# Changing a minibinder for a bacterial PIN domain-containing protein

Target sequence: MRSNPRCVFDTNVLVSALLFDTGEPARAFFAVLQDGEVIVSADVVSEVSEVLGRKKFRRYVGEEQRERFLQGLLREATLVEIQETVQACRDPKDDTFLELAVNGGADCIVSGDEDLLILSPFRGIDILTPSDFLDAMAISKPEPDA

Starting binder: MTEEEAEELFEKFRVLILLIVYQYQKGGSLDRALAIFLAPSKKHPDLAEVMAEMVKEKRKKSKSDEEFEESLEEVFNEFYEKHVKPKIKKQ

Here is the predicted structure of the unmutated complex.
């Protein structure tokens, strides 16, 4: 894997990164923000915003914490314009992440969703769990510092 | 629309506008960024067009990127009060 990867993160990984700031999802997300490039599309940002706004999440996360995470994502991520559509997943809702990765020239998709993981590699794009991503990153970049 | 639907629409539009404004300020075209916001399959394309025009007009009136960004709260509030709130069904 490249030492400065372009990565797509699925919604559940992003939500987990917010909820558990020392877990593998958070470590993967913030490592790419620091040393690589997080890419997003309008549809992915819309989905993240909707999920983070749900009442059941607001029970666990303060409004300021949620807004800080969201603002960090919006300021630091690279917006990709979708020109080519993709239809490959058993659940069509997951196609949005493949679509983003293809249009954005991603090196990988970080996801725990088995419907995405079984497609790896997709058109040369690796689909990895946060754990597998961190292992791959350690091989190519063993010490990404703050 | 319901009050809940209006709040979801507003938050979605607010977040997307912030995203494209931050991208524009990294060295892009505001017109292209707004085209991404307006992409097909939006549930309320009329409201999306209104928001996009309000953002464009505010950029024209702003003397700097900083002034433009600082003015977005005013744009969001005006959009909600004038264009979203009147569409909320009374139950």
């Amino acid at each position: 894997m490249r030492s400065n990867p372009r990565c797509v993160f699925d919604t559940n990984v992003l939500v987990s990164a917010l909820l558990f700031d020392t877990g593998e999802p958070a470590r993967a997300f913030f490592a790419v923000l620091q040393d690589g490039e997080v890419i997003v599309s309008a549809d992915v940002v819309s989905e993240v915003s909707e999920v983070l706004g749900r009442k059941k999440f607001r029970r666990y996360v303060g409004e300021e914490q949620r807004e800080r995470f969201l603002q960090g994502l919006l300021r630091e991520a690279t917006l990709v314009e979708i020109q080519e559509t993709v239809q490959a997943c058993r659940d069509p809702k997951d196609d949005t992440f493949l679509e983003l990765a293809v249009n954005g020239g991603a090196d990988c998709i970080v996801s725990g969703d088995e419907d995405l993981l079984i497609l790896s590699p997709f058109r040369g794009i690796d689909i990895l769990t946060p754990s597998d991503f961190l292992d791959a990153m350690a091989i190519s970049k063993p010490e990404p510092d703050a | 629309m319901t009050e809940e639907e209006a709040e979801e629409l507003f938050e979605k539009f607010r977040v997307l506008i912030l995203l494209i404004v931050y991208q524009y300020q990294k060295g892009g075209s505001l017109d292209r960024a707004l085209a991404i916001f307006l992409a097909p399959s939006k549930k309320h394309p009329d409201l999306a067009e209104v928001m996009a025009e309000m953002v464009k007009e505010k950029r024209k009136k702003s003397k700097s990127d900083e002034e433009f960004e600082e003015s977005l709260e005013e744009v969001f509030n005006e959009f909600y009060e004038k264009h979203v709130k009147p569409k909320i069904k009374k139950q």

Nothing here has been tested in an assay: all structures and effects on binding are a model's predictions.

## Candidate 1

The starting binder is the first reference. Its Leu16, in helix 1, rests against target Ala42 and Val45, and its Glu69, in helix 4, forms a salt bridge with target Arg75. What do Leu16Asn and Glu69Gln do?

Result: The candidate ranks far lower, and the model cannot place it reliably. Losing leucine's nonpolar shape, the charge pair, or both may be responsible.

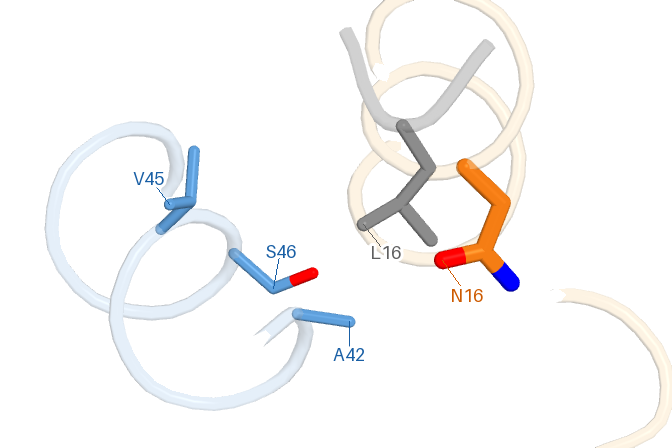
Leu16Asn near target Ala42, Val45 and Ser46, with the old side chain gray, the new one orange and target residues blue. These views use one predicted model apiece and draw its polar contacts as dashes; only those that persist from model to model count as bonds in the text.

## Candidate 2

Binder Val15 touches target Ser49 and Leu74, while Glu69 pairs with target Arg75. How does Val15Thr with Glu69Phe fare?

Result: It ranks far lower, with an uncertain binding position. Threonine brings a hydroxyl toward a leucine and phenylalanine cannot form the salt bridge, but their effects cannot be separated.

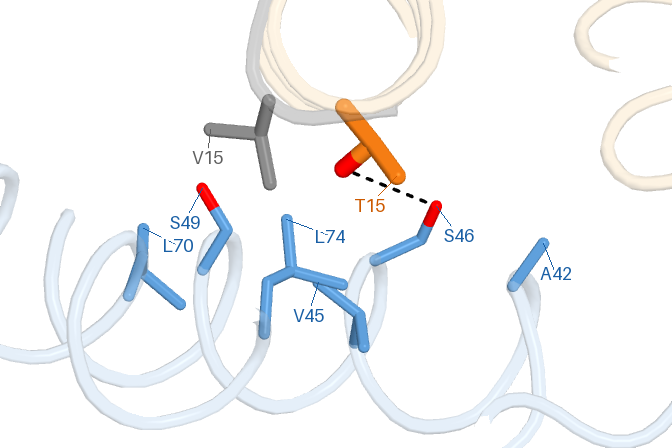
Val15Thr among target Val45, Ser49, Leu70 and Leu74.

## Candidate 3

Neither binder Glu8, in helix 1, nor Pro40, in helix 2, touches the target consistently. What follows from Glu8Gln and Pro40Gln?

Result: This candidate ranks higher and becomes the reference. Gln40 lies against target Ala42 and Asp43 and hydrogen-bonds to Asp43, while Gln8 has no stable contact. Binder Leu16 loses target Val45, and binder Ile36 loses target Leu79. The new reach of a polar side chain at 40 plausibly explains the gain, though neither change is tried alone.

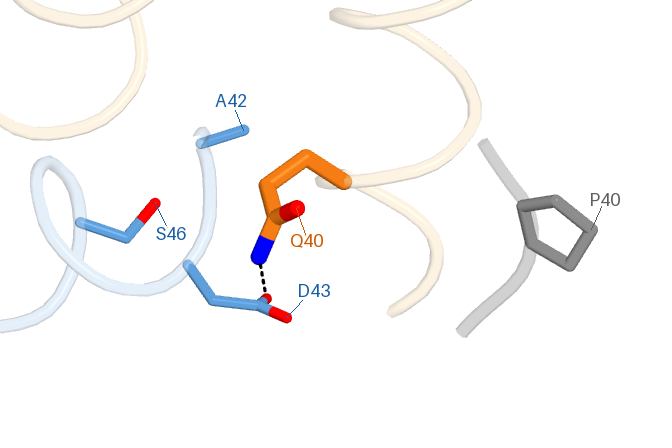
Pro40Gln near target Ala42, Asp43 and Ser46, with the old binder superimposed on the new pose.

## Candidate 4

Binder Leu16 now touches target Ala42. Binder Gln23 hydrogen-bonds to the backbone of target loop residues Ala77 and Leu79, and leans on Leu79. What happens with Leu16Phe and Gln23Met?

Result: The pair ranks far lower and yields no dependable complex. Methionine lacks the amide that makes those hydrogen bonds, and the aromatic ring may fit poorly in leucine's place.

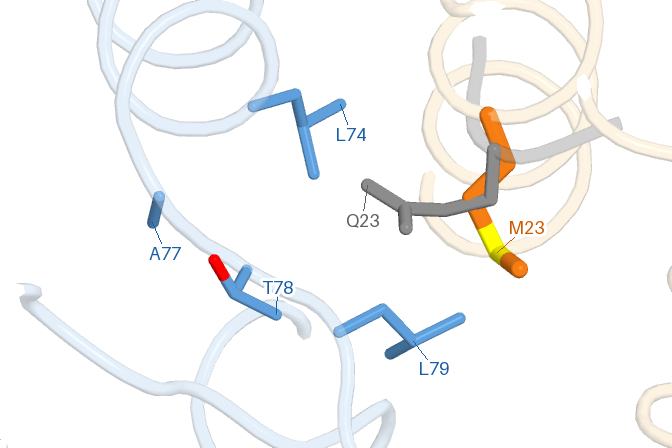
Gln23Met beside target Leu74, Ala77, Thr78 and Leu79.

## Candidate 5

Binder Leu16 and Leu18 contact target Ala42 and Leu74, respectively. Where do Leu16Gln and Leu18Tyr leave the design?

Result: It ranks lower. Gln16 keeps target Ala42 and hydrogen-bonds to Ser46, while Tyr18 meets target Gln71 instead of Leu74. Binder Glu11 gains a hydrogen bond to target Ser49, and binder Val15 reaches target Val45. However, binder Tyr22, Gln23 and Gln40 lose hydrogen bonds to target Arg75, Ala77 and Asp43, respectively. The new contacts apparently do not make up for the old.

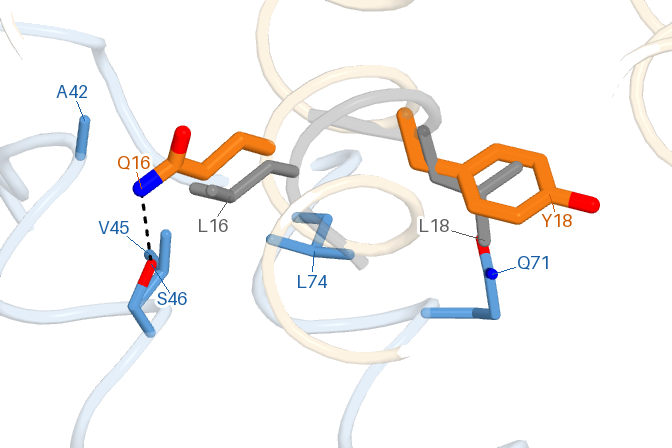
Leu16Gln and Leu18Tyr with target Ala42, Val45, Ser46, Gln71 and Leu74.

## Candidate 6

Binder Lys26 hydrogen-bonds to the backbone of target Arg75 and Ala77, and binder Glu69 pairs with that arginine's side chain. What is the effect of Lys26Met and Glu69Ser?

Result: With both changes, the binder ranks far lower and its placement is unclear. Methionine cannot donate hydrogen bonds to backbone carbonyls, and serine is short and uncharged, so the hold around target Arg75 probably suffers.

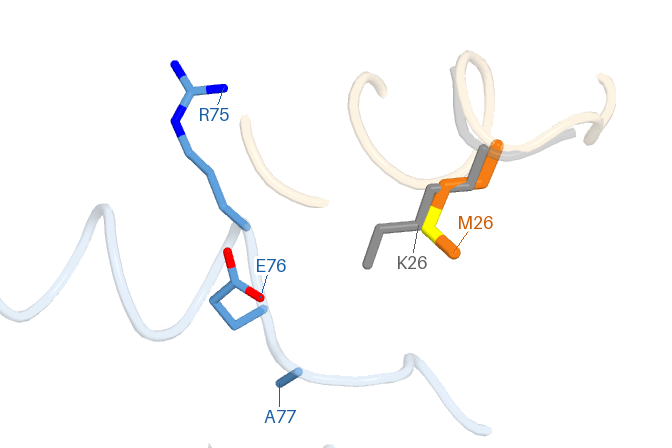
Lys26Met near target Arg75, Glu76 and Ala77, with the candidate superimposed on the reference pose.

## Candidate 7

In the reference, binder Lys12 only grazes target Ser46 and Ser49, and Ala33, in helix 2, has no lasting target contact. How do Lys12Ile and Ala33Gly compare?

Result: The candidate ranks higher, so both changes are carried into a new reference. Ile12 sits against target Ser46, and Gly33 makes no regular contact. Binder Leu16 regains target Val45, and binder Leu19 regains target Val40. A compact nonpolar side chain may seat helix 1 better than flexible lysine, although glycine could contribute indirectly.

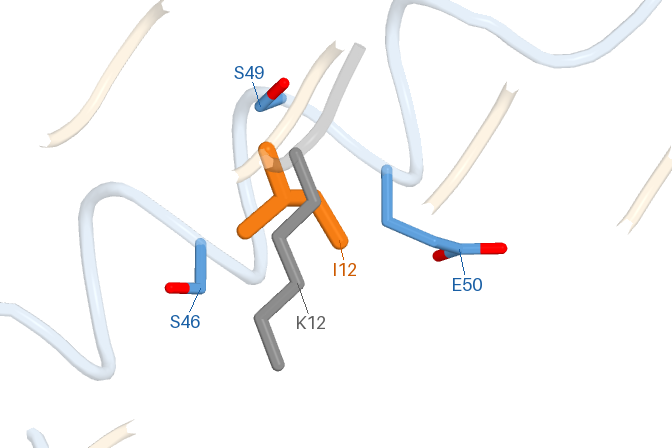
Lys12Ile facing target Ser46, Ser49 and Glu50.

## Candidate 8

Binder Gln23 hydrogen-bonds to the backbone of target Ala77 and Leu79 and touches Thr78 and Leu79. Binder Met51, in helix 3, has no consistent target partner. What comes of Gln23Asn and Met51Leu?

Result: The two designs rank about level, and the reference stays. Asn23 preserves glutamine's contacts, suggesting that a shorter amide can serve this loop. Leu51 gains no partner, and binder Arg14 is no longer near the like charge of target Arg66.

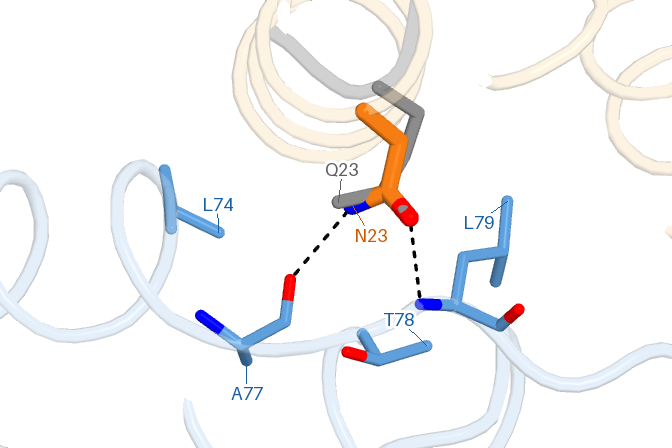
Gln23Asn alongside target Leu74, Ala77, Thr78 and Leu79.

## Candidate 9

Binder Leu19 nestles among target Val40, Val45, Leu74 and Leu79, and binder Glu69 pairs with target Arg75. How does the design respond to Leu19Lys and Glu69Tyr?

Result: It ranks far lower, without a trustworthy binding arrangement. Burying a charge in that hydrophobic patch is probably costly, and tyrosine also gives up the salt bridge.

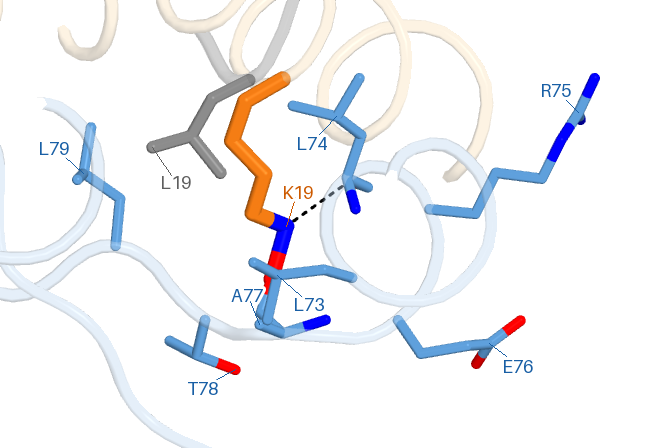
Leu19Lys with the target stretch from Leu73 to Leu79.

## Candidate 10

Binder Glu11 forms a salt bridge with target Arg66 but lies near the like-charged Glu67. Binder Val15 touches target Ser49 and Leu74. What do Glu11Arg and Val15Ala bring?

Result: The ranking is essentially unchanged, as is the reference. Arg11 touches target Gly53 but approaches the positive Arg58 and Arg66. Ala15 only brushes target Val45, Ser49, Leu70 and Leu74. Binder Glu7 gains a salt bridge with target Arg58, and binder Gln8 a hydrogen bond to the target Glu50 backbone. Binder Tyr22 loses its hydrogen bond to target Gln71, and binder Arg14 is no longer near target Arg66. Gains and losses may cancel.

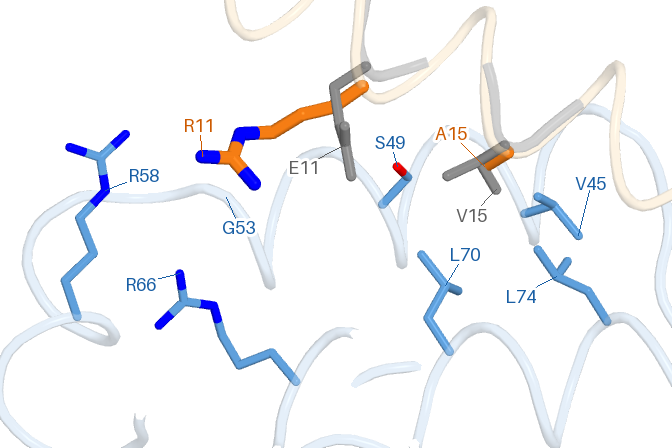
Glu11Arg and Val15Ala with target Ser49, Gly53, Arg58, Arg66 and Leu74.

## Candidate 11

Binder Ile12 rests on target Ser46, while binder Lys26 bonds to the backbone of target Arg75 and Ala77. What happens with Ile12Thr and Lys26Val?

Result: This version ranks far lower. Thr12 still touches target Ser46, but Val26 has no sustained target contact. Loss of lysine's hydrogen bonds is the likelier cause, consistent with candidate 6, though threonine may share the cost.

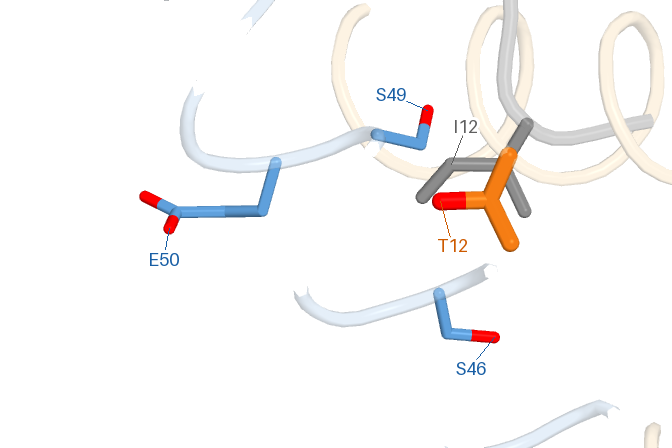
Ile12Thr facing target Ser46, Ser49 and Glu50.

## Candidate 12

Binder Leu18 touches target Leu74, and binder Leu19 meets target Val40, Val45, Leu74 and Leu79. How does Leu18Gln with Leu19Phe rank?

Result: Lower than the reference. Gln18 keeps target Leu74, and Phe19 keeps leucine's partners while adding target Ala77. Binder Glu69 loses its salt bridge with target Arg75, and binder Arg14 is no longer near target Arg66. The ring suits the patch chemically, but its bulk may shift the binder, and glutamine is a less hydrophobic partner for target Leu74.

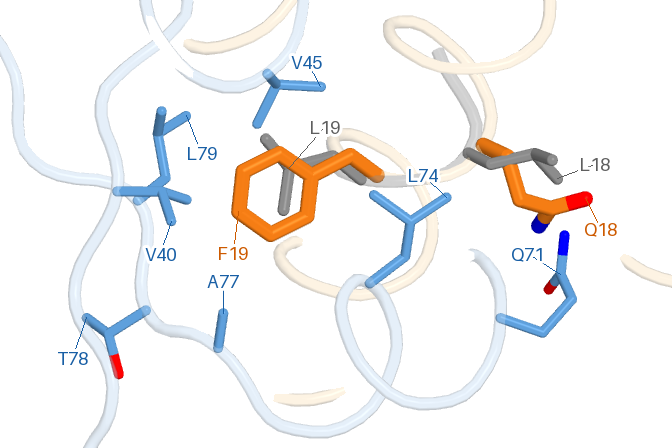
Leu19Phe and Leu18Gln with target Val40, Val45, Leu74, Ala77 and Leu79.

## Candidate 13

Binder Ile20 makes only a glancing contact with target Leu79, and binder Lys26 bonds to the backbone of target Arg75 and Ala77. What do Ile20Asp and Lys26Glu do?

Result: The candidate ranks far lower, and no convincing pose emerges. Glutamate cannot replace lysine as a donor to backbone carbonyls. Aspartate may also be unfavorable beside a target leucine, or destabilize helix 1.

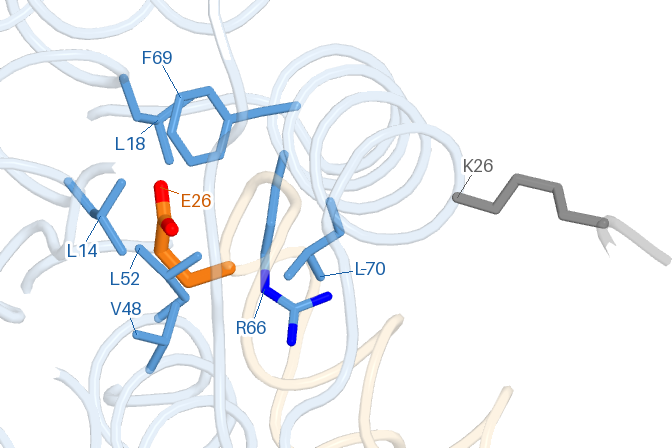
Lys26Glu, with the candidate superimposed on the reference pose and target Leu14, Leu18, Val48, Leu52, Arg66, Phe69 and Leu70 drawn.

## Candidate 14

Binder Glu11 pairs with target Arg66 close to Glu67, and binder Leu19 occupies the patch of target Val40, Val45, Leu74 and Leu79. What follows from Glu11Lys and Leu19Gln?

Result: Together they rank far lower, leaving the docking uncertain. Candidate 10 tolerates a positive charge at 11, so suspicion falls mainly on the polar glutamine in the hydrophobic patch.

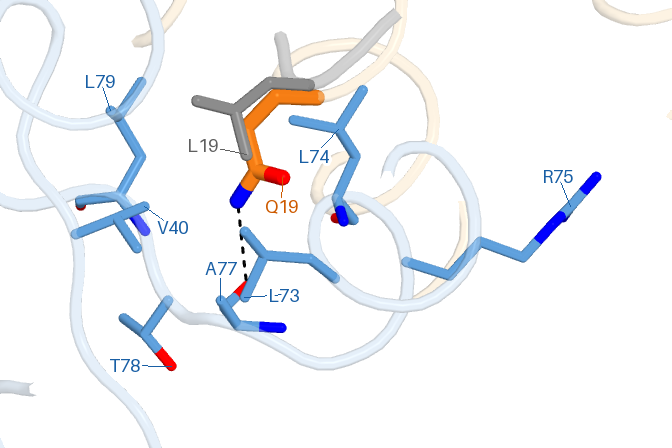
Leu19Gln near target Val40, Leu74, Ala77 and Leu79.

## Candidate 15

Binder Leu18 contacts target Leu74. Binder Tyr22 lies against target Gln71, Leu74 and Arg75 and hydrogen-bonds to Gln71 and Arg75. How do Leu18Glu and Tyr22Met fare?

Result: They rank far lower, and the model is unsure where the binder sits. Methionine offers neither tyrosine's flat ring nor its hydroxyl, and glutamate would put a charge beside target Leu74. Either could explain the drop.

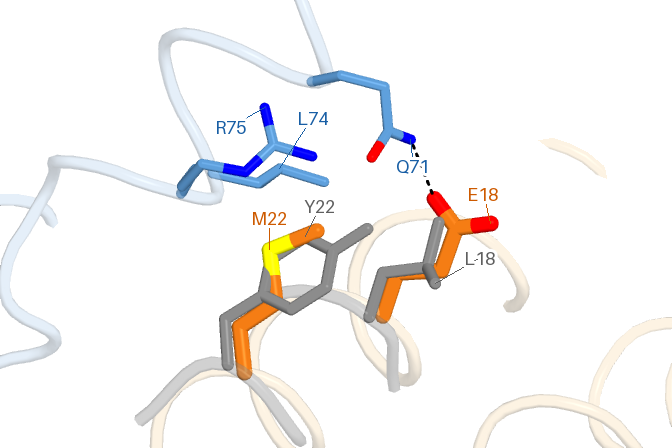
Tyr22Met and Leu18Glu opposite target Gln71, Leu74 and Arg75.

## Candidate 16

Binder Leu16 covers target Ala42 and Val45, and binder Leu18 meets target Leu74. What is the effect of Leu16Ala and Leu18Met?

Result: The design ranks far lower and has no well-defined pose. Both replacements are nonpolar, so hydrophobicity alone seems insufficient. Alanine may leave a gap, and methionine may not reproduce leucine's branched fit.

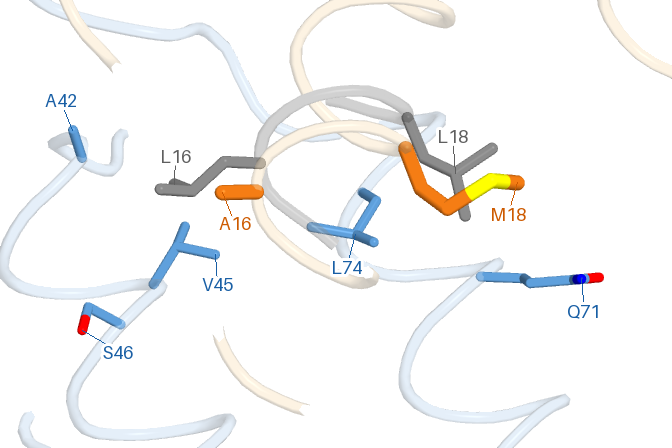
Leu16Ala and Leu18Met with target Ala42, Val45, Ser46, Gln71 and Leu74.

## Candidate 17

Binder Leu16 touches target Ala42 and Val45. Binder Gln23 touches target Thr78 and Leu79 and bonds to the backbone of Ala77 and Leu79. Where do Leu16Met and Gln23Val lead?

Result: This pair ranks far lower, with no reliable placement. As in candidate 4, removing the amide at 23 probably costs the backbone hydrogen bonds, though the altered shape at 16 may also matter.

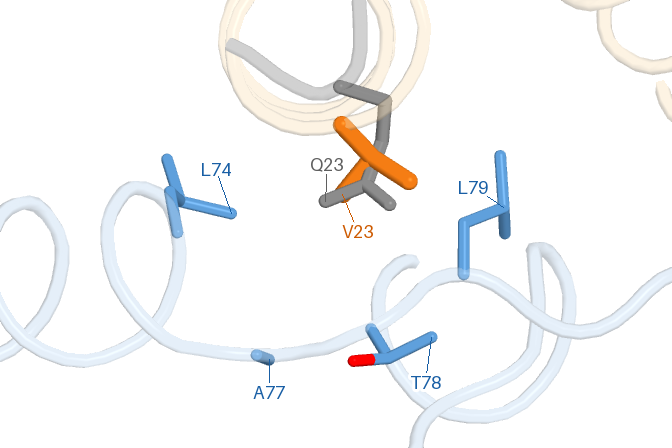
Gln23Val near target Leu74, Ala77, Thr78 and Leu79, with the candidate superimposed on the reference pose.

## Candidate 18

Binder Gln23 bonds to the backbone of target Ala77 and Leu79, and binder Ile36, in helix 2, rests against target Glu81. What happens with Gln23Asn and Ile36Asn?

Result: The candidate ranks far lower, and its complex is poorly determined. Since candidate 8 tolerates Asn23, Ile36Asn is the likelier cause. Isoleucine may support the binder's fold as well as its contact with the target.

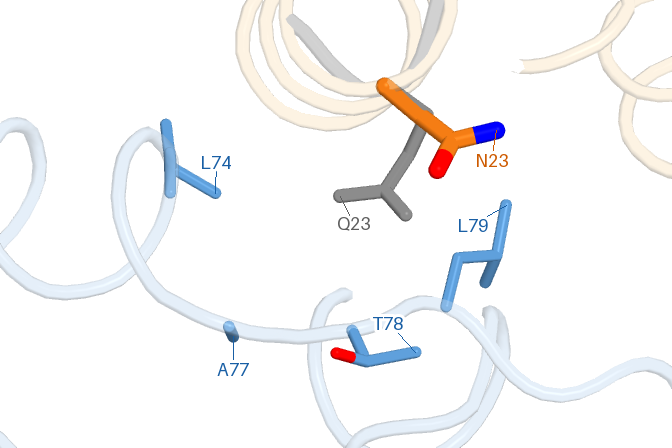
Gln23Asn near target Leu74, Ala77, Thr78 and Leu79, with the candidate superimposed on the reference pose.

## The final design and what the target wants

Candidate 7 is the best overall. It carries Glu8Gln, Lys12Ile, Ala33Gly and Pro40Gln, ranks far higher than the starting binder, and has a confidently predicted interface.

Final binder: MTEEEAEQLFEIFRVLILLIVYQYQKGGSLDRGLAIFLAQSKKHPDLAEVMAEMVKEKRKKSKSDEEFEESLEEVFNEFYEKHVKPKIKKQ

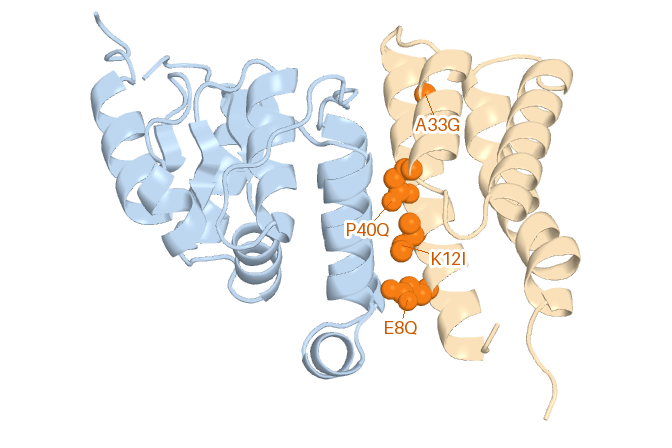
The final complex, with the target pale blue, the binder pale orange and side chains that differ from the start as orange spheres.

Changes come in pairs, so preferences at single positions are inferences. The predictions favor a binder whose helix 1 covers the target's hydrophobic surface. Binder Leu19 meets target Val40, Val45, Leu74 and Leu79, flanked by Leu16 on target Ala42 and Val45 and by Leu18 on target Leu74. Every candidate replacing any of these leucines ranks lower.

Beside that patch, the predictions favor precise polar partners: binder Tyr22 for target Gln71 and Arg75, an amide at 23 for the target Ala77 and Leu79 backbone, and Lys26 for the target Arg75 and Ala77 backbone. Binder Glu69 appears worth keeping for target Arg75, as does Ile36 against target Glu81. Binder Arg14 and Arg32 form salt bridges with target Glu67 and Glu81, but are never varied.

The higher-ranking designs add contacts at the edge. In the final model, binder Ile12 rests on target Ser46, Gln8 touches target Glu50, and Gln40 touches target Ala42 and hydrogen-bonds to Ser46. Binder positions 11 and 15 allow some latitude, at least as Arg11 with Ala15.

The predictions argue against polar or charged side chains at 19, reshaping the leucines at 16 and 18, and removing the hydrogen-bonding groups at 22, 23 and 26.